A nanobody against a Bacillota amidoligase

The surface that the nanobody covered on this amidoligase from Bacillota was built of beta strands and their adjoining loops. One part offered hydrophobic side chains flanked by charges, and the other mixed threonines and small greasy patches with acids and an arginine. All structures and binding effects described here came from computation, and none was measured.

The target sequence, possibly one domain of the enzyme: MAGTEFLQGRFGIEIEMTGITRNKAANTVAKYLRGTVDKLYDSYDTHRITTEDGRVWTIVSDISILPQKKVNGENVSADKTYSVELISPILTYNEDIETLQEIVRNLRNAGAFSERQNRTGVHYLK

The starting nanobody: QVQLQESGGGLVQAGGSLRLSCAASGSILSLSDLGWYRQAPGKQREFVAISTTGSTKAAGSVKGRFTISRDNAKNTVYLQMNSLEPEDTAVYYCNVQRRWGEYWGQGTQVTVSA

A model of the two together, with the target as the first chain:
């Protein structure tokens, strides 16, 4: 059964972005996943997206993200609601890679973008 | 490390009720997503109910019959199962997630007789 262990590997993803608000990002993700959004009203302005399979995607603020939006094709400063970090549940490559790719595409279509200092983190689970 | 111990399973007649419990080691539950999943023989494990820090959700097949709850002081999560049907027969697993930390119990058997 060699060759399928990579596809069964478990990982988590965190993606930093700006260009849209946390609320818009959460609704975008929830629409694609057919999930329910819950806003926690905590210091990170956390939004939780619970899907029908019981997994939870999380969106939070991140002080390291420079908030921006596009106006007439140019990046300009925006308020702190444009500091957006997406945190995935535990994913497996073979089950979730297409979903993850579509989430990123939907977020970009909704206005999300990354700057040089924004990062994508991958955390592989044992 | 977190250890989870389910209890409360057993044999029950259709229409009956059971309450499953899952005790966790440590005080991890207050900041965690808590779930119940089940697996019948020959089938894939399926979602039953989840309690997030924001809300609860139950699978459509058990909505209105099963209720998840938590008691953070006792470090325990519960699944109240009412109006049980033979199709609910399965091993029920407790699940705790905190970001990418994931913990599963060993399971408790629920058998519903006609």
């Amino acid at each position: 059964m060699a060759g399928t262990e990579f596809l069964q590997g478990r990982f988590g993803i965190e993606i930093e972005m700006t260009g849209i608000t946390r609320n818009k990002a959460a609704n975008t993700v929830a629409k694609y996943l057919r999930g329910t959004v819950d806003k926690l009203y905590d210091s990170y302005d956390t939004h939780r997206i619970t899907t029908e399979d019981g997994r939870v995607w999380t969106i939070v603020s991140d002080i390291s993200i420079l908030p921006q939006k596009k106006v007439n094709g140019e990046n300009v400063s925006a308020d702190k609601t444009y500091s957006v970090e997406l945190i995935s549940p535990i994913l497996t490559y073979n089950e979730d890679i297409e979903t993850l790719q579509e989430i990123v595409r939907n977020l970009r279509n909704a206005g999300a973008f990354s700057e040089r200092q924004n990062r994508t983190g991958v955390h592989y689970l044992k | 490390q977190v250890q989870l111990q389910e209890s409360g399973g057993g044999l029950v007649q259709a229409g009956g009720s059971l309450r499953l419990s899952c005790a966790a080691s440590g005080s991890i539950l207050s900041l965690s997503d808590l779930g119940w999943y089940r697996q019948a023989p020959g089938k894939q494990r399926e979602f039953v109910a989840i309690s997030t820090t924001g809300s609860t959700k139950a699978a459509g097949s058990v909505k209105g019959r099963f209720t998840i709850s938590r008691d953070n002081a006792k470090n325990t999560v519960y699944l109240q199962m009412n109006s049980l049907e033979p199709e609910d027969t399965a091993v029920y697993y407790c699940n705790v997630q905190r970001r990418w930390g994931e913990y599963w119990g060993q399971g408790t058997q629920v058998t519903v007789s006609a």

Residues are numbered sequentially along each chain, not by an antibody scheme. In the binder's third variable loop, CDR3, W100 lay against target G12, I13, E14, I87, I90, H123 and L125 and hydrogen-bonded to the backbone of S88. Nearby, binder R99 and E102 formed salt bridges with target E14 and R10, respectively. D33 in CDR1 paired with target R48, S55 and K57 in CDR2 met target D38, T50 and E52, and framework F47 rested on target D53 and G54. Each mutant was made from the best design so far, called the template, and compared with it.

The first mutant carried Q97E, at a CDR3 glutamine with no lasting target contact. It came out behind in the prediction. The complex could not be modelled reliably, so no contact explained the cost of the added charge.

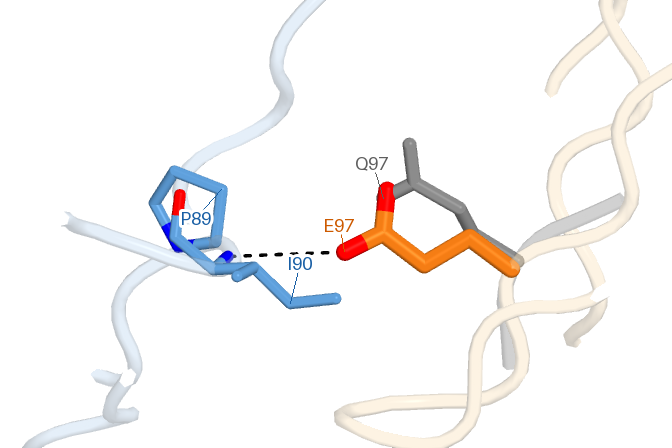
Q97E is shown near target P89 and I90, with the old side chain gray, the new one orange and target residues blue. Dashes in these pictures mark polar contacts in a single prediction; some don't hold up in repeat predictions, and the text doesn't count them.

T52V replaced the hydroxyl of a CDR2 threonine, which grazed target T50 and V56, with a methyl group. The prediction put the mutant level with the template, and it was not kept. The valine only brushed target D38, T50 and V56, although neighbouring binder T53 now lay against target L40.

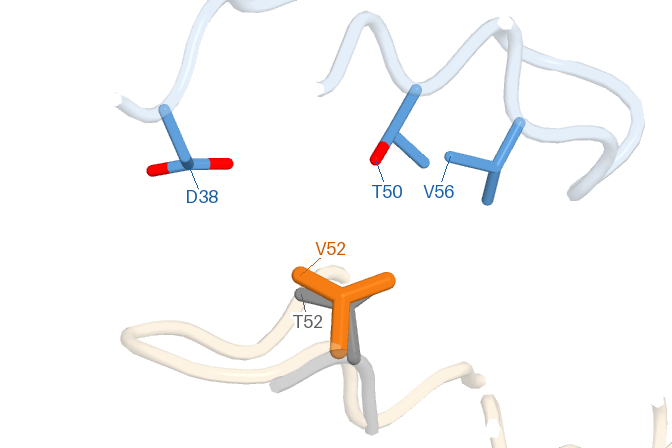
T52V is shown with target D38, T50 and V56.

In T53D/K57H/Q97E, the old threonine had lightly touched target L40 and R48, the lysine had rested on target T50 and E52, and the glutamine had no regular partner. This mutant came out ahead in the prediction and became the template. Binder D53 settled against target L40, while H57 lay on target T36 and T50 and hydrogen-bonded to D38 and T50. Binder E97 just reached target I90. A compact ring able to donate and accept hydrogen bonds may have suited these polar strands better than a flexible lysine, but no single change could be credited. Q97E, unfavorable alone, was carried forward with the others.

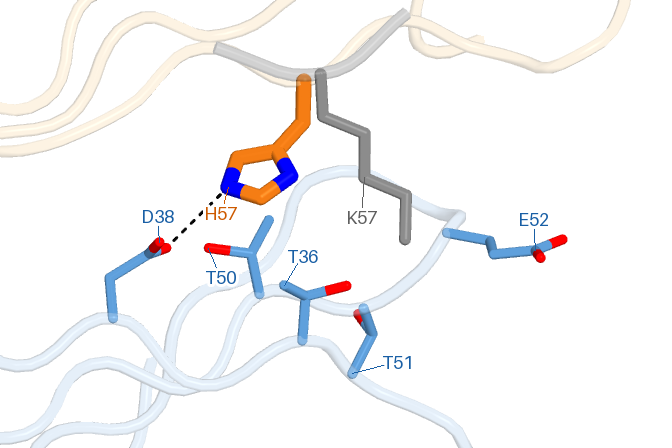
K57H is shown with target T36, D38, T50, T51 and E52.

D33N/H57N/E102Y altered that histidine, the aspartate paired with target R48, and the glutamate that bridged to target R10 and touched I90. It finished far behind in the prediction, with no dependable placement on the target. Removing the acidic partners of both target arginines was a plausible cause, though the histidine's loss could also have mattered.

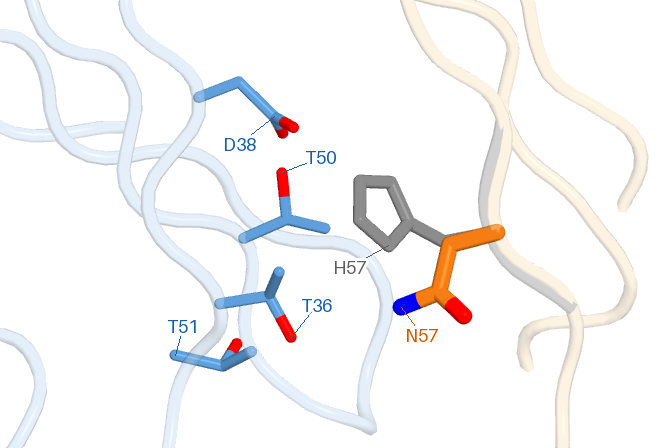
H57N is laid onto the template's pose beside target T36, D38, T50 and T51.

S55K/H57L/E102W changed the same histidine and glutamate, along with a serine then in slight contact with target D38. The template stayed far ahead in the prediction. The mutant's position was uncertain, but leucine could not have made the histidine's hydrogen bonds, nor tryptophan the salt bridge to target R10.

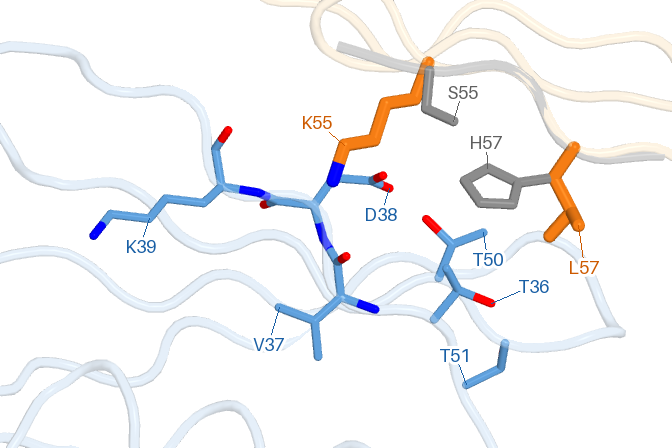
H57L and S55K are overlaid on the template's pose near target T36, D38, K39 and T50.

T52V was then made in the current template, where the threonine still skimmed target T50 and V56. This time it came out ahead in the prediction and was kept. The valine pressed against target R48, and binder D53 gained a salt bridge to that arginine, while binder H57 lost its hydrogen bond to target T50. Valine may have steadied the arginine's hydrocarbon stem so that its charged end met the aspartate. The absence of that aspartate earlier would explain why the same change had made no difference.

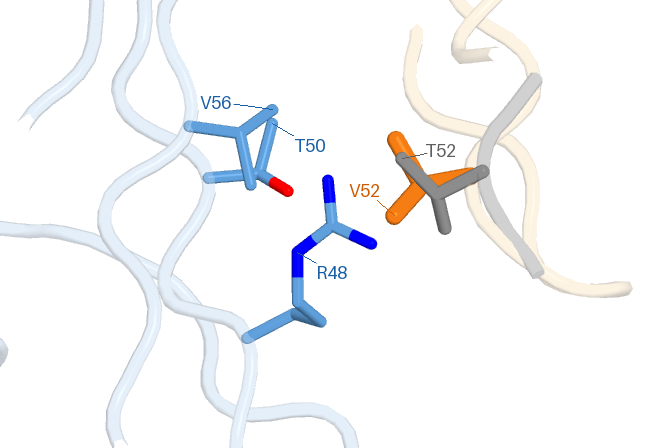
T52V is shown with target R48, T50 and V56.

V52Y/S55E/W100L replaced the valine on target R48, the serine now hydrogen-bonded to target D38, and the tryptophan at the centre of the CDR3 contact. The mutant fell far behind in the prediction and found no convincing pose. Leucine probably covered too little of the tryptophan's site, glutamate may have been repelled by target D38, and tyrosine may have crowded the arginine.

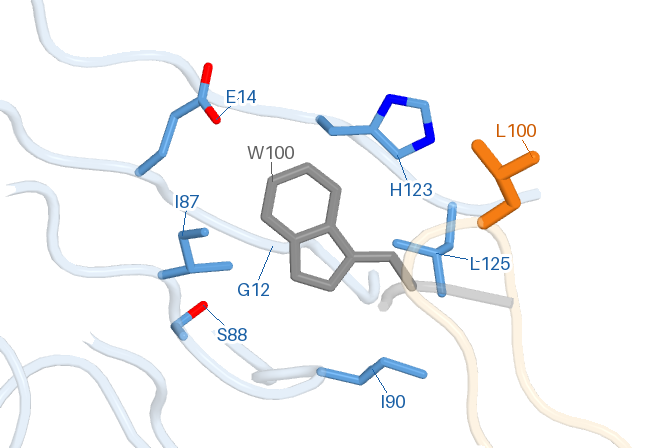
W100L is laid onto the template's pose among target G12, E14, I87, S88, I90, H123 and L125.

L29I exchanged a CDR1 leucine, which had no persistent target contact, for its isomer. The two designs came out about even in the prediction, and the leucine stayed. Isoleucine was equally uninvolved in the interface.

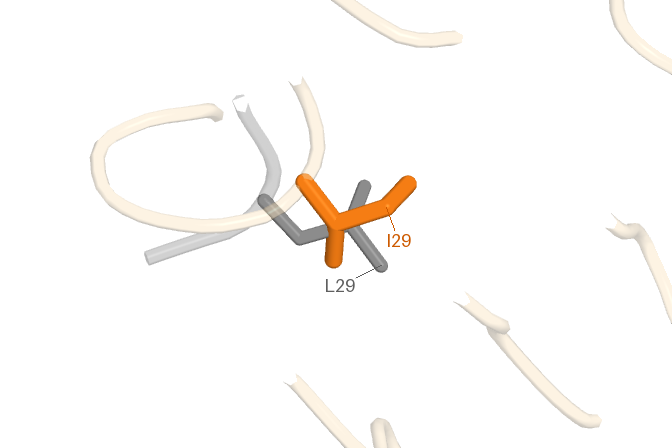
L29I is shown with no target residue near enough to draw.

D33G/D53E/E97F changed both binder aspartates paired with target R48, the second of which also touched L40, and the glutamate that by now rested on target I90. In the prediction it came out far behind. No trustworthy complex emerged. Deleting one carboxylate and lengthening the other side chain may have undone the pairing with the arginine, but the phenylalanine's effect could not be separated.

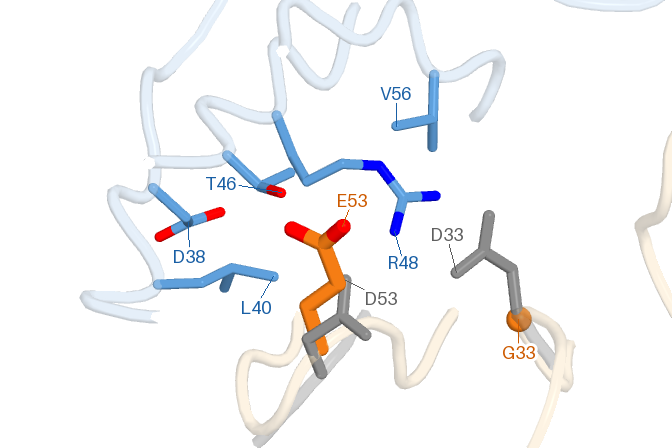
D53E and D33G are overlaid on the template's pose near target D38, L40, T46, R48 and V56.

I50V/S55L/W100F involved a CDR2 isoleucine that grazed target T50, G54 and V56, the serine bonded to target D38, and the central tryptophan. The prediction left it far behind, with its binding geometry unresolved. Phenylalanine is aromatic but lacks tryptophan's breadth and ring NH, and leucine has no hydroxyl, so hydrogen bonds may have been lost in both loops.

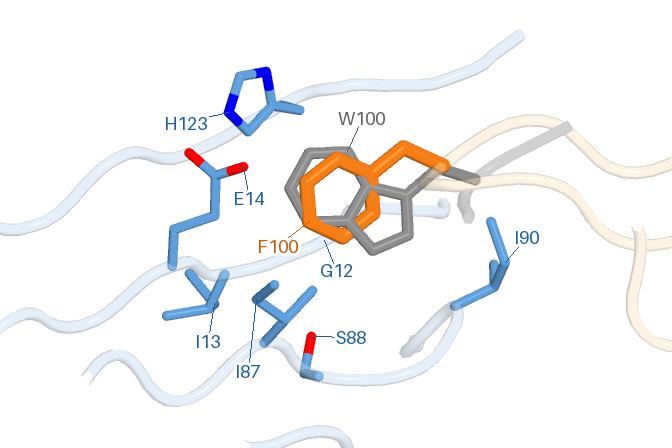
W100F is shown with target G12, I13, E14, I87, S88, I90 and H123.

I50V/S55V/E97K changed the same isoleucine and serine and reversed the charge lying against target I90. It too came out far behind in the prediction, and its contacts could not be trusted. Valine could not have replaced the serine's hydrogen bond, one possible cost among these changes.

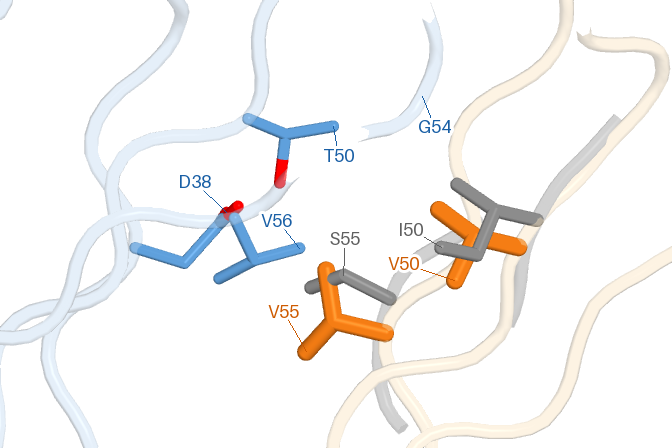
I50V and S55V are shown with target D38, T50, G54 and V56.

R99S shortened the CDR3 residue that paired with target E14 and lay along I87. This change alone put the mutant far behind in the prediction. Serine kept no stable hold on the target. Arginine apparently suited the site by offering both a positive tip for the glutamate and a long stem for the isoleucine.

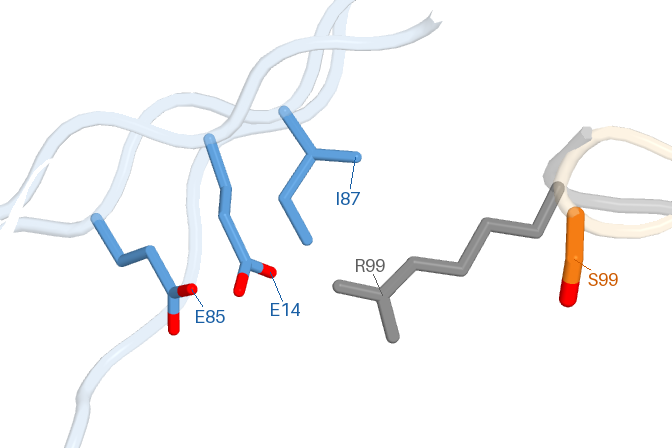
R99S is shown with target E14, E85 and I87.

V52T/E97D/R99Y replaced that arginine together with the valine on target R48 and the glutamate on target I90. The mutant trailed far behind in the prediction and could not be placed with confidence. Tyrosine, like serine, offered target E14 no positive charge, and the return to threonine undid an earlier gain, so both probably contributed.

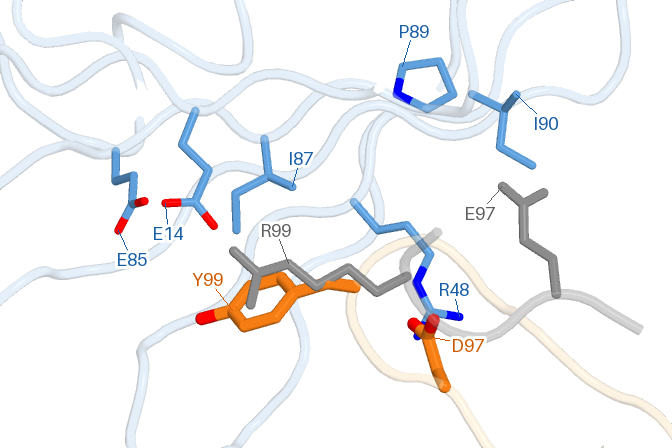
R99Y and E97D are shown with target E14, R48, E85, I87, P89 and I90.

V52H put a polar ring in place of the valine resting on target R48. It came out behind in the prediction. The histidine touched target D38 and R48 and hydrogen-bonded to T50, but binder R99 lost its contact with target I87. The larger residue may have shifted the nanobody, gaining local contacts at the expense of CDR3.

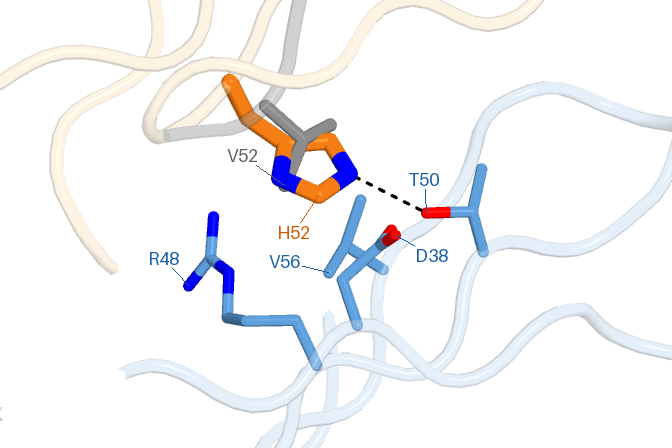
V52H is shown with target D38, R48, T50 and V56.

S32G removed a CDR1 side chain that had no consistent partner on the target. The mutant came out ahead in the prediction and became the template. Glycine had no partner either, so contacts did not explain the gain. Greater backbone freedom beside binder D33 was one possibility.

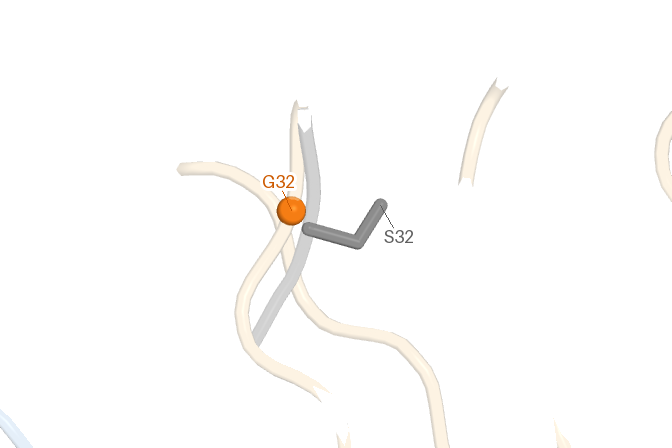
S32G is shown with no target residue close enough to include.

V52Y/E97V/W100S changed the valine, now against both target R48 and V56, the glutamate on target I90, and the tryptophan. The prediction placed it far behind, without a settled pose. Serine would have left most of the tryptophan's site bare, a likely cost whatever the other changes did.

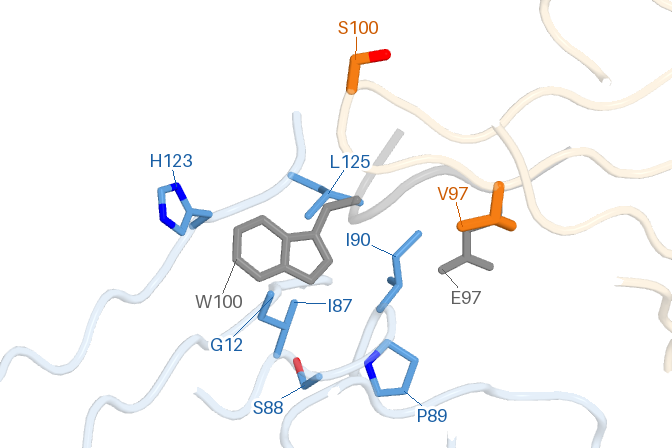
W100S and E97V are laid onto the template's pose near target G12, I87, S88, I90, H123 and L125.

L34V trimmed a CDR1 leucine that made no sustained contact with the target. It came out level in the prediction and was not retained. Valine also stayed out of the interface, and a new hydrogen bond from binder E97 to the backbone of target I90 brought no evident advantage.

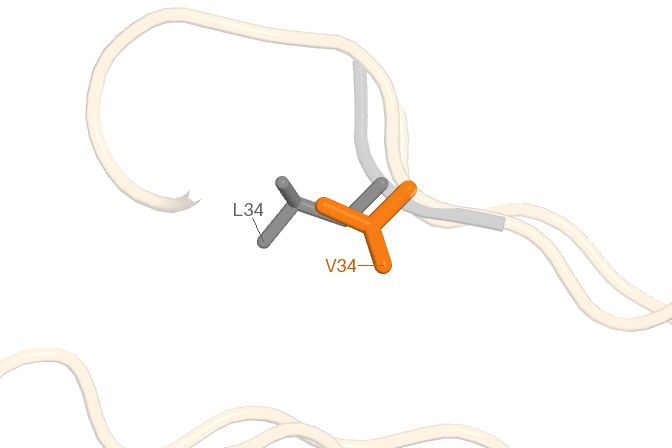
L34V is shown with no target residue within drawing range.

L31G/A58Y/G101E changed one residue in each CDR, none in steady contact with the target. The mutant came out ahead in the prediction, and all three changes were kept. Binder G31 and Y58 still had no regular partners, E101 brushed target I90, and E97 hydrogen-bonded to that isoleucine's backbone. The same bond had appeared without benefit in L34V, so the contacts left this gain largely unexplained.

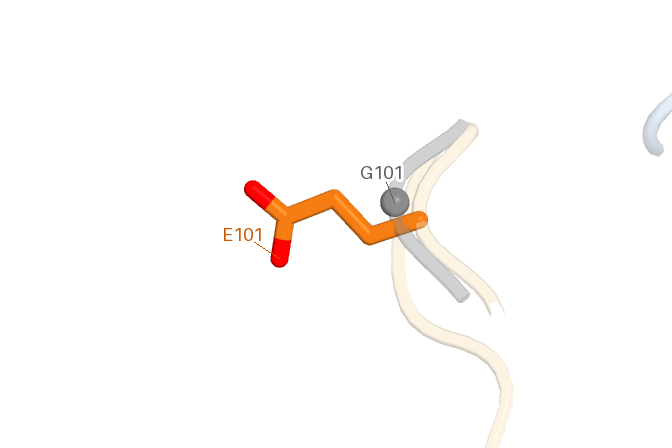
G101E is shown with no target residue near enough to appear.

That mutant was the best design overall. Carrying L31G/S32G/T52V/T53D/K57H/A58Y/Q97E/G101E, it came out far ahead of the starting nanobody in the prediction, with a confidently modelled interface.

Its sequence: QVQLQESGGGLVQAGGSLRLSCAASGSILSGGDLGWYRQAPGKQREFVAISVDGSTHYAGSVKGRFTISRDNAKNTVYLQMNSLEPEDTAVYYCNVERRWEEYWGQGTQVTVSA

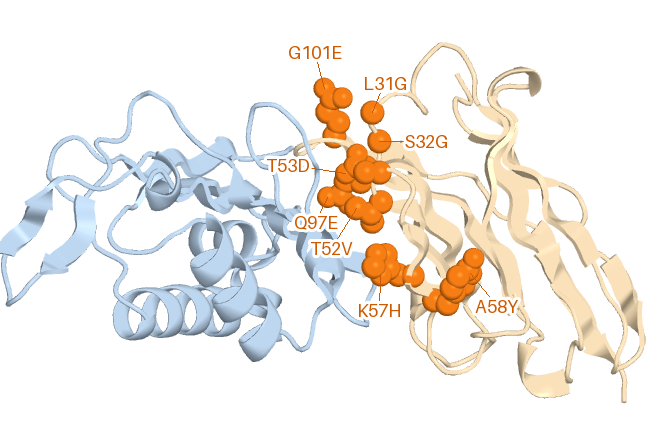
The final complex is shown with the target pale blue, the binder pale orange and side chains that differ from the start as orange spheres.

The predictions favored a CDR3 with tryptophan at 100 for the site around target I87 and I90, arginine at 99 for target E14, and glutamate at 102 for target R10. Around target R48 they favored binder aspartates at 33 and 53 with a compact, nonpolar valine at 52. Serine at 55 and histidine at 57 supplied hydrogen bonds to target D38, and glycine was preferred at 32, outside the contacts. Binder E97 met target I90 but was accepted only alongside other changes, and F47 was never varied. Single changes supported the choices at binder positions 32, 52 and 99, while the rest were inferred from combinations. The predictions argued against removing the paired charges, shrinking the tryptophan, putting a ring at 52, or placing charged or greasy side chains at 55.